The target is Immunity protein 10 from Actinomycetes.

Target sequence: MVVLEIREVGVEDESPLLMVGLAESTEGEGRDFVFQCDLRRNEYLPDSNWPEGDSYCVTNQAGMTNYGAVREVELRSDVLRVVFTAGAVRDLHLEDSEFEFRINSNEFDREEFRRCLRSIVTCGRPEYHPTLVEL

Starting binder sequence: MKRGKWYVIRRGEFIIVLKRLEGRRIYVQIVDLEDGETIVVIVPGVSGDEFDALVEAALGVRLREFLEFVRELYELPEEERPRAVREFIRRVAR

In silico complex, binder last:
């Protein structure tokens, strides 16, 4: 399990684009993870050439991206636990699948964060949704 | 730069996302709200000052001009994109 101290949280709701960001540093250094979706993907076509794109994605600090990247997500108090898929571990170059994001930010609105992140990870094709969502 | 990690800017029927990445790289995304298309471009070799200038351009330059610039970046090989960014910034500065 990887434990990260999160100093900055961003929630951007410019519907249909939703974004949630977690960053170790306010100065742009360190690790970050940005979860995003386009809510229009909830109306996906059955015969897409790229069905993963009809979901959400996670992008890290290096710009590496994986779609449908979350197997489990849970928020308890100010601690976000995420279990990434094997594909996300590979594509994002993660050292482990399980992460614990300890949020230490004065501007953290837990209700807004929870609602936006839930909407992101349940966007699009159900086969790419987490198997556990406790938000 | 406290807000400097990423910016989400709505202009007309487009959303522009600008994000700083490690290694002096930046992430540029254009979401077209009319046709549902998204363009993502990564540009290496962009300094913090250049990123800040690009954010100012995304806010203030004519939307059509900014969009054409991003499409141009998309078509360029990755190694040519930094020069294109610098030329664009210079062109739109006063």
């Amino acid at each position: 399990m990887v434990v990260l101290e999160i100093r900055e949280v961003g929630v951007e709701d410019e519907s249909p684009l939703l974004m949630v960001g977690l960053a170790e540093s306010t100065e742009g250094e360190g690790r970050d993870f940005v979860f995003q979706c386009d809510l229009r993907r909830n109306e996906y076509l059955p015969d897409s050439n790229w069905p993963e794109g009809d979901s959400y994605c996670v992008t890290n600090q290096a710009g590496m991206t994986n779609y449908g990247a979350v197997r489990e997500v849970e928020l308890r108090s100010d601690v976000l636990r995420v279990v990434f898929t094997a594909g996300a571990v590979r594509d994002l170059h993660l050292e482990d699948s399980e992460f614990e994001f300890r949020i230490n930010s004065n501007e953290f609105d837990r209700e807004e964060f929870r609602r936006c992140l839930r909407s992101i990870v349940t966007c699009g094709r159900p086969e790419y949704h987490p198997t556990l969502v406790e938000l | 730069m406290k807000r400097g990690k990423w910016y989400v800017i709505r202009r007309g029927e487009f959303i522009i996302v600008l994000k700083r990445l490690e290694g002096r790289r930046i992430y540029v995304q254009i979401v077209d709200l009319e046709d549902g298309e998204t363009i993502v471009v990564i540009v290496p070799g962009v300094s913090g000052d250049e990123f800040d200038a690009l954010v100012e351009a995304a806010l203030g330059v004519r939307l059509r001009e900014f969009l054409e610039f991003v499409r141009e970046l998309y078509e360029l090989p990755e190694e040519e994109r930094p020069r294109a960014v610098r030329e664009f910034i210079r062109r739109v500065a006063r």

Every structure and binding effect described here comes from computation, not from measurement.

## Round 1

Would the W6→Y/L33→E variant be preferred over the starting binder for engaging the target?

No, the starting binder is predicted to bind far better and remains the parent sequence, the best design so far. Both substitutions lie in binder loops. W6 rests against target G10, G21 and V34, while L33 touches target P16 and hydrogen-bonds through its backbone to R40. The variant cannot be placed reliably. Tyrosine may cover the glycines less fully, and charged glutamate may suit proline poorly.

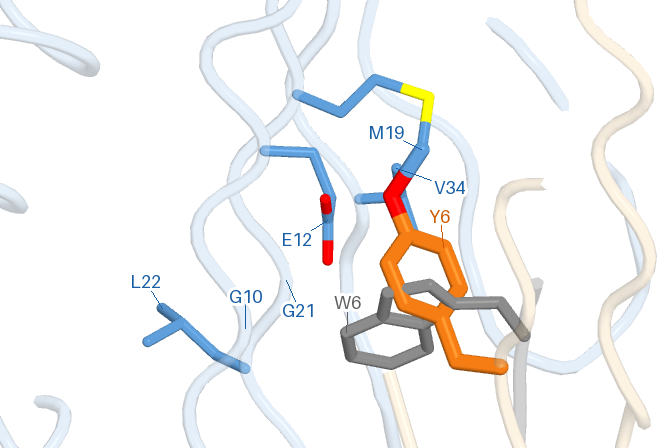
W6→Y is shown near target G10, G21 and V34, with the old side chain gray, the new one orange and target residues blue. Each close-up shows one of several predicted models, with close polar atoms joined by dashes; the text follows the consensus of the predictions, so the two can differ.

## Round 2

How does V17→T/L21→M alter the modelled interaction with the target?

It is greatly diminished, so the parent sequence stays. In the binder's second strand, V17 meets target M19 and L21 lies along target Q61, A62 and G63. No dependable binding arrangement emerges for the variant. Threonine puts a hydroxyl beside a nonpolar partner, and methionine is more flexible than leucine; either could loosen the fit.

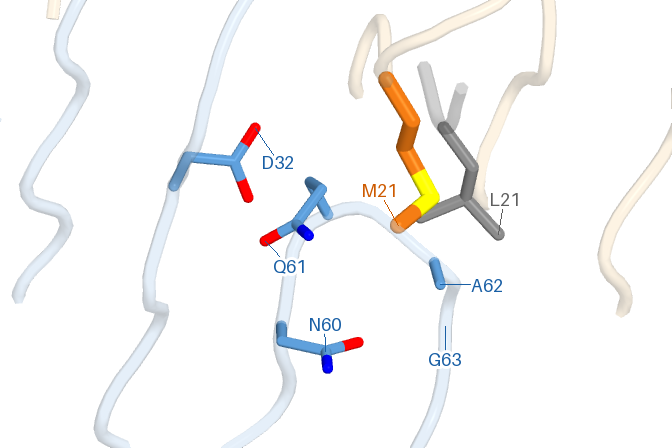
L21→M is shown with target Q61, A62 and G63.

## Round 3

Should K5→A/V8→A be considered a downgrade from the parent sequence?

Yes, it is a predicted downgrade and is dropped. Binder loop residue K5 touches target G28 and forms a salt bridge with target D32, whereas A5 only grazes E8. In the binder's first strand, V8 reaches target E12 and E14, but A8 reaches only E12. Both side chains shrink and give up contacts, so either may contribute.

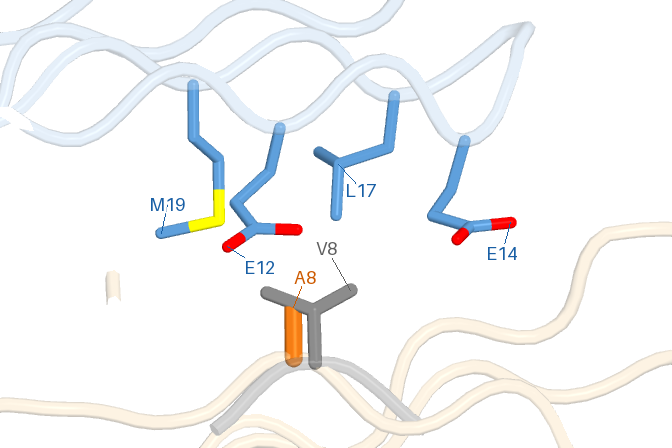
V8→A is shown with target E12 and E14.

## Round 4

Is K5→R/I42→S predicted to improve binding, or is it a liability?

Neither; it is about neutral, and the parent sequence stays. Binder R5 preserves the positive charge and the contacts with target G28 and D32. In the fourth strand, serine loses the contact I42 made with target G63. Binder M1 picks up target E8, while L21 and R25 lose contacts with A62. These contacts may be minor, or the changes may offset one another.

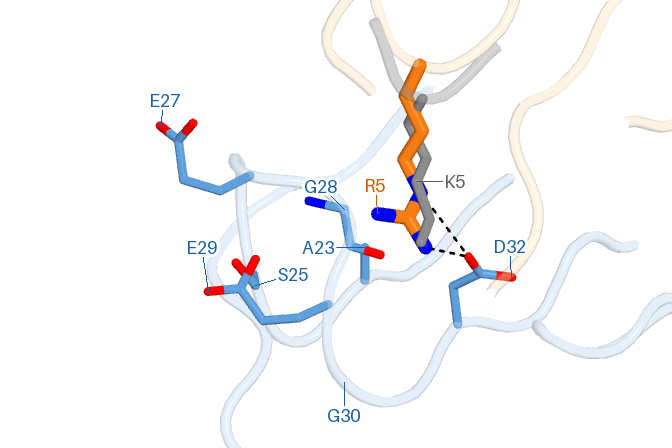
K5→R is shown with target G28 and D32.

## Round 5

Would K19→R/E37→S be preferred over the parent sequence for engaging the target?

Yes, it is predicted to bind better and becomes the parent sequence. In the binder's second strand, R19 keeps lysine's salt bridge with target D32 and contact with V34, though not its hydrogen bond to the N60 backbone. Fourth-strand S37 brushes target R40, where E37 had no lasting partner. Elsewhere, binder R10 gains target E14 and L21 loses A62. Arginine's broad charged group or the removal of an acid near an acidic target could help, but the contacts do not settle the cause.

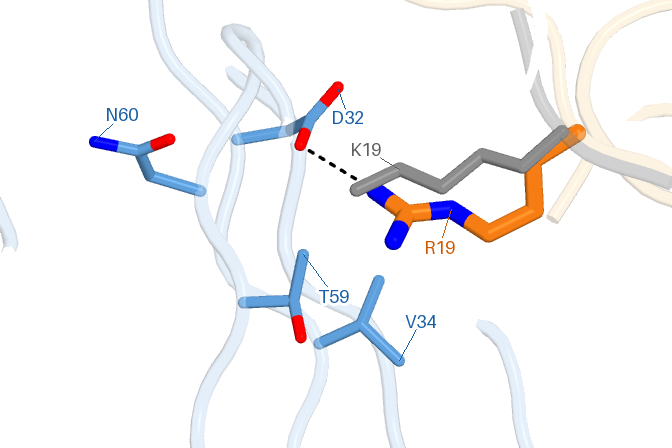
K19→R is shown with target D32, V34 and N60.

## Round 6

How does K2→Y/G36→V alter the modelled interaction?

It is enhanced, and both substitutions are carried forward. Binder loop residue K2 by now touches only target E8, while Y2 spreads over E8, V9, G10, G21, L22 and A23. In the fourth strand, V36 trades glycine's backbone hydrogen bond to target R41 for packing against R40. A flat ring suits a surface rich in small residues, and valine favors strands, so both may contribute.

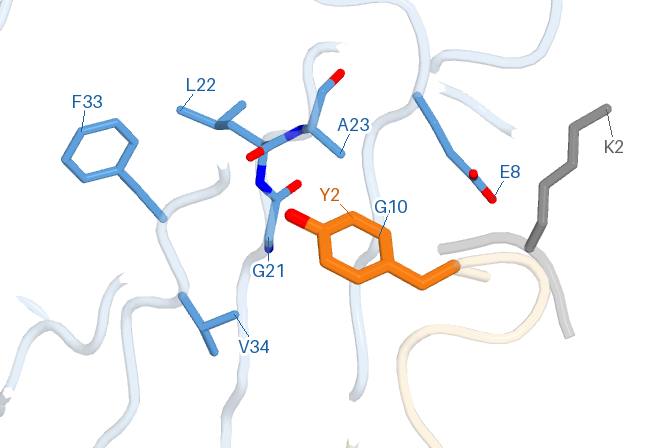
K2→Y is shown with target E8, G10, G21, L22 and A23.

## Round 7

Should W6→N/L21→Q be considered a downgrade from the parent sequence?

Yes, the predicted downgrade is large, and the variant is discarded. The binder's W6 loop side chain now covers target G10, E12, M19, V20, G21 and V34, and second-strand L21 touches Q61 and G63. With polar amides at both positions, no convincing complex forms. Lost nonpolar surface is a likely reason, although neither substitution is tested alone.

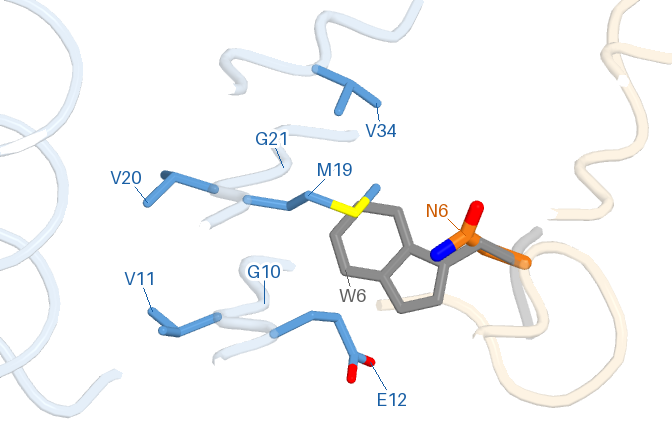
W6→N is shown with target G10, E12, M19, G21 and V34.

## Round 8

Is S37→P/T38→S predicted to improve binding, or is it a liability?

Neither; binding is expected to be much the same, and the parent sequence is kept. In the binder's fourth strand, position 37 shifts from skimming target R40 to skimming R41, and position 38 makes no sustained contact either way. Binder V36 loses R40, while R19 gains a hydrogen bond to the target's N60 backbone. Both substituted positions appear peripheral.

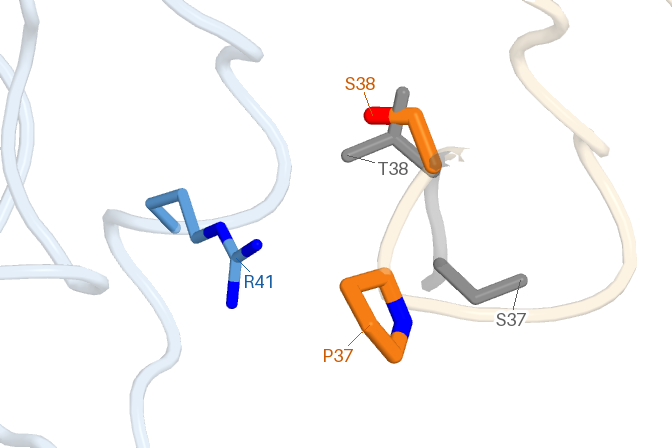
S37→P/T38→S is shown with target R41.

## Round 9

Would R25→W/S37→W be preferred over the parent sequence for engaging the target?

No, the parent sequence is predicted to bind better and is retained. R25, in the binder's third strand, touches target A62 and hydrogen-bonds to its backbone; W25 has no lasting contact. W37, like serine, only brushes target R40, although binder I42 regains G63. The added bulk finds little to cover, and losing arginine's hydrogen bond plausibly matters.

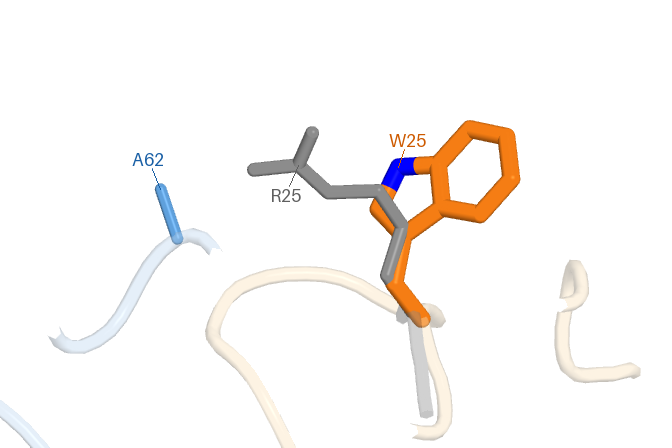
R25→W is shown with target A62.

## Round 10

How does L21→V/T38→M alter the modelled interaction?

It is sharply diminished, and neither substitution is kept. Second-strand L21 reaches target Q61 and G63, but the shorter V21 scarcely meets Q61, and neighboring binder E22 loses A62. Fourth-strand position 38 still has no steady partner. This points toward position 21. Since methionine and glutamine there also appear in much poorer variants, leucine's particular shape may matter as well as its nonpolar character.

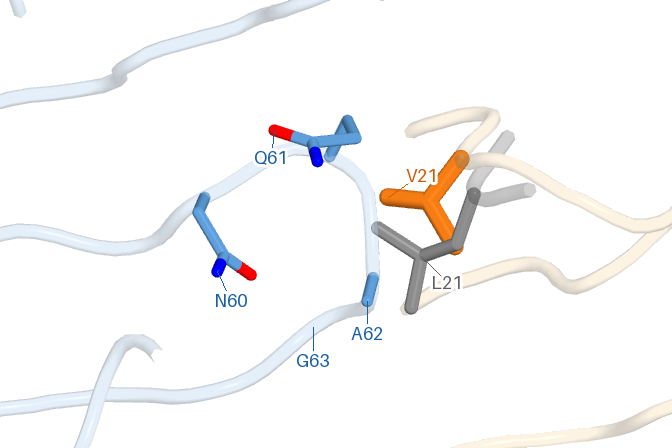
L21→V is shown with target Q61, A62 and G63.

## Round 11

Should V17→A/R19→K be considered a downgrade from the parent sequence?

Yes, a large predicted downgrade, so the parent sequence stands. Both positions lie in the binder's second strand. A17 no longer reaches target M19, whereas K19 maintains the salt bridge with target D32 and the contact with V34. The lost nonpolar contact is the more visible explanation, but reversing a round 5 substitution may also carry a cost.

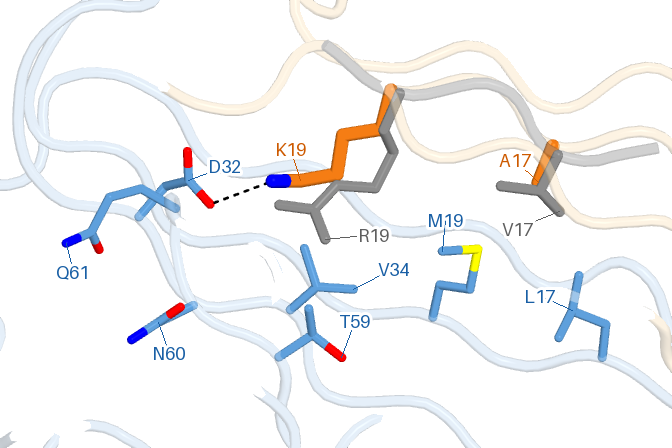
V17→A/R19→K is shown with target M19, D32 and V34.

## Round 12

Is Y27→R/L33→H predicted to improve binding, or is it a liability?

It is a major liability in the prediction and is dropped. The binder settles in a different position. Third-strand Y27 had hydrogen-bonded to target Q36, but R27 pairs with target D32. Loop residue L33 had met target P16 and R40, but H33 lies against W50 and Y67. These new contacts evidently do not compensate, suggesting that one or both original residues help hold the binder in register.

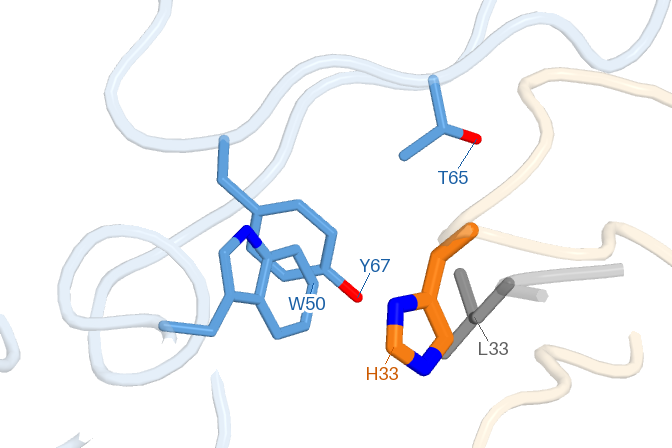
L33→H is shown with target W50 and Y67, with the old binder laid onto the new pose.

## Round 13

Would R3→N/I15→Y be preferred over the parent sequence for engaging the target?

No, the parent sequence is expected to bind far better and stays. Binder loop residue R3 touches target E8 and hydrogen-bonds to it through the backbone; N3 only grazes E8 and T26. Second-strand Y15 keeps isoleucine's contacts with target E14 and L17, but binder V8 loses E14. A weaker hold on E8 or crowding by the ring could be responsible.

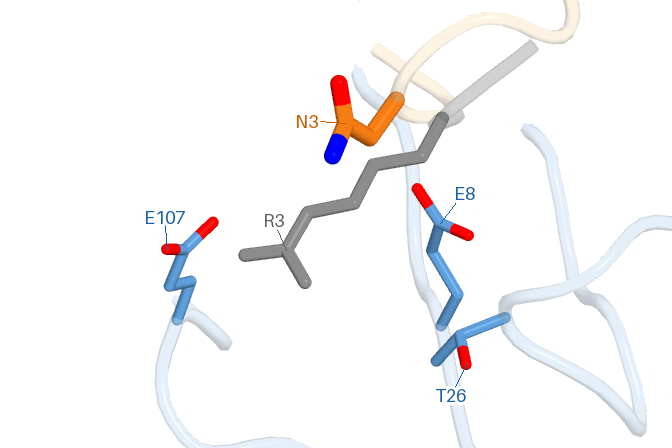
R3→N is shown with target E8 and T26.

## Round 14

How does I15→A/R25→P alter the modelled interaction?

It is greatly diminished, leaving the parent sequence in place. Binder I15 had touched target E14 and L17, and R25 had hydrogen-bonded to the A62 backbone. The variant has no trustworthy placement. Alanine removes nonpolar surface from the second strand, while proline lacks a backbone hydrogen-bond donor and may distort the third.

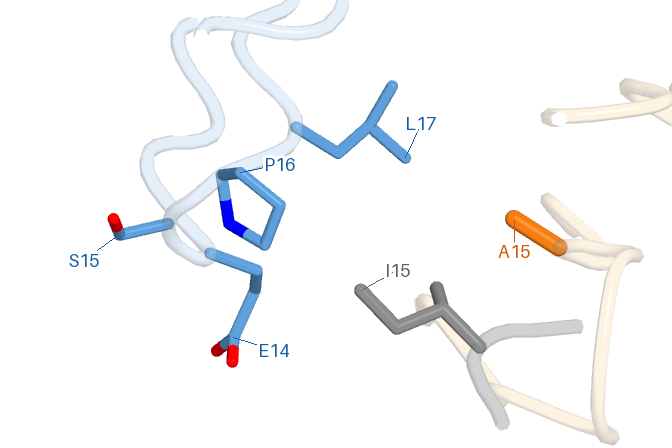
I15→A is shown with target E14 and L17.

## Round 15

Should V8→F/T38→S be considered a downgrade from the parent sequence?

Yes, it is a large predicted downgrade and is not kept. First-strand F8 retains valine's contacts with target E12 and E14 and adds L17 and M19, but binder I15 loses E14. Binder R19 gains a hydrogen bond to the N60 backbone. S38 has no stable contact and was part of the neutral round 8 variant, so suspicion falls on phenylalanine, which may crowd its neighbors. More contacts need not mean a better fit.

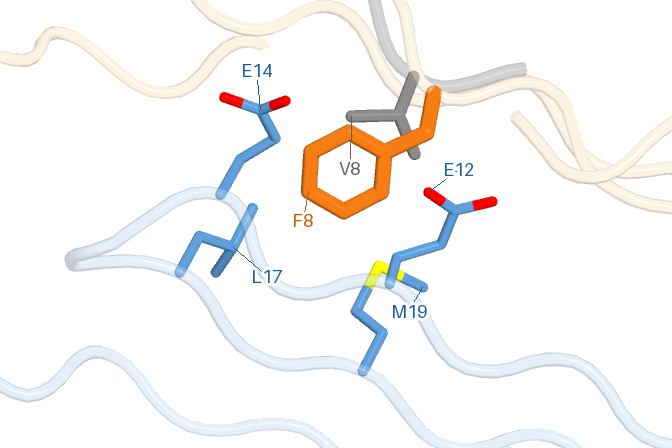
V8→F is shown with target E12, E14, L17 and M19.

## Round 16

Is R3→P/V36→G predicted to improve binding, or is it a liability?

It is a serious predicted liability, and the parent sequence holds. In the binder's loop, P3 loses arginine's packing and backbone hydrogen bond with target E8. Fourth-strand G36 gives up packing against target R40 and recovers its backbone bond to R41, while binder R19 again bonds to N60. Those hydrogen bonds apparently cannot make up for the losses, though the two substitutions cannot be separated.

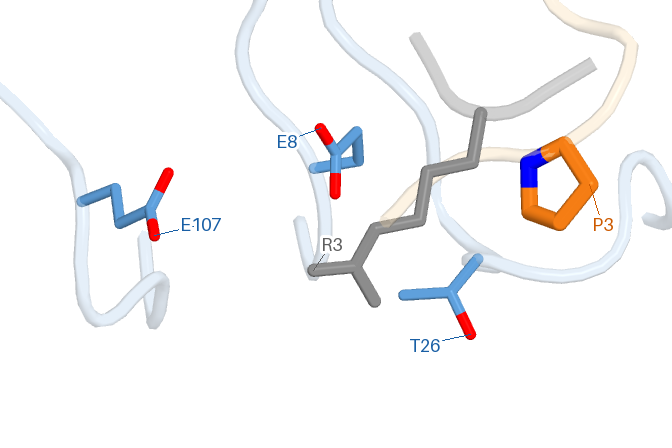
R3→P is shown with target E8 and T26.

## Round 17

Would K5→M/G48→R be preferred over the parent sequence for engaging the target?

Yes, it is predicted to bind better, and both substitutions are kept. By now, binder loop residue K5 has no lasting target contact. M5 lies against target E8, G21, A23 and D32 and hydrogen-bonds to E8 through its backbone, while binder Y2 loses E8. Methionine's flexible, nonpolar chain plausibly suits this shallow surface. Position 48, in the binder's first helix, has no steady contact before or after, but arginine could help indirectly through helix stability or charge.

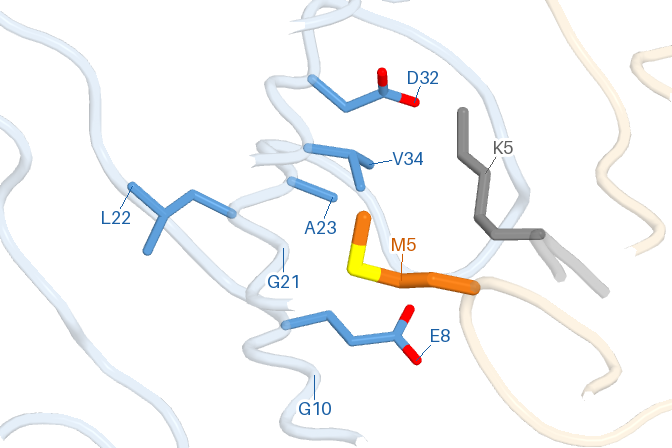
K5→M is shown with target E8, G21, A23 and D32.

## What the target wants

The best design overall is the round 17 variant, which carries K2→Y/K5→M/K19→R/G36→V/E37→S/G48→R and is predicted to bind far better than the starting binder.

Final binder sequence: MYRGMWYVIRRGEFIIVLRRLEGRRIYVQIVDLEDVSTIVVIVPGVSRDEFDALVEAALGVRLREFLEFVRELYELPEEERPRAVREFIRRVAR

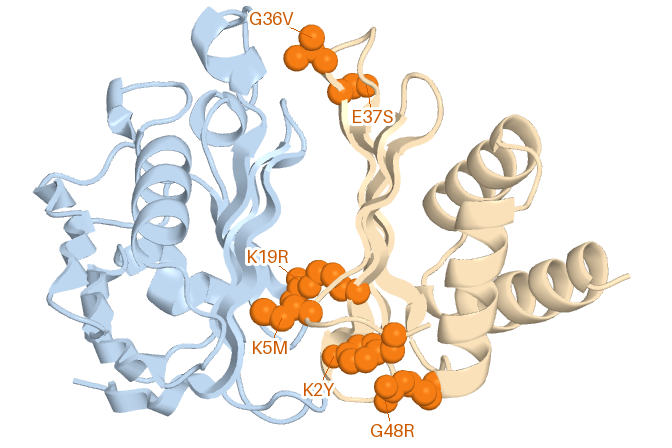
The whole final complex is shown with the target pale blue, the binder pale orange and side chains that differ from the start as orange spheres.

The predictions favor nonpolar cover for the target's strands: binder W6 over G10, M19, G21 and V34, with M5 beside it at E8, G21 and A23. Medium-sized nonpolar side chains are favored nearby, with V8 at target E12 and E14, I15 at E14 and L17, V17 at M19, and L21 at Q61 and G63. At the other edge, L33 meets target P16 and V36 meets R40 and R41.

Polar contacts complete the modelled interface. Binder R10 and R19 form salt bridges with target E14 and D32, and Y27 and Q29 hydrogen-bond to Q36. Backbone hydrogen bonds link binder E22 to target Q61, and binder D32 and L33 to R40. Binder Y2, R3 and R25 are not prominent in the final interface, but the earlier comparisons favor keeping them.

The predictions disfavor shrinking the nonpolar anchors or making them polar, placing rings at binder positions 8 or 15, and putting proline at 3 or 25. Positions 37, 38 and 42 appear more tolerant. Because every substitution came paired with another, these preferences for individual positions remain inferences.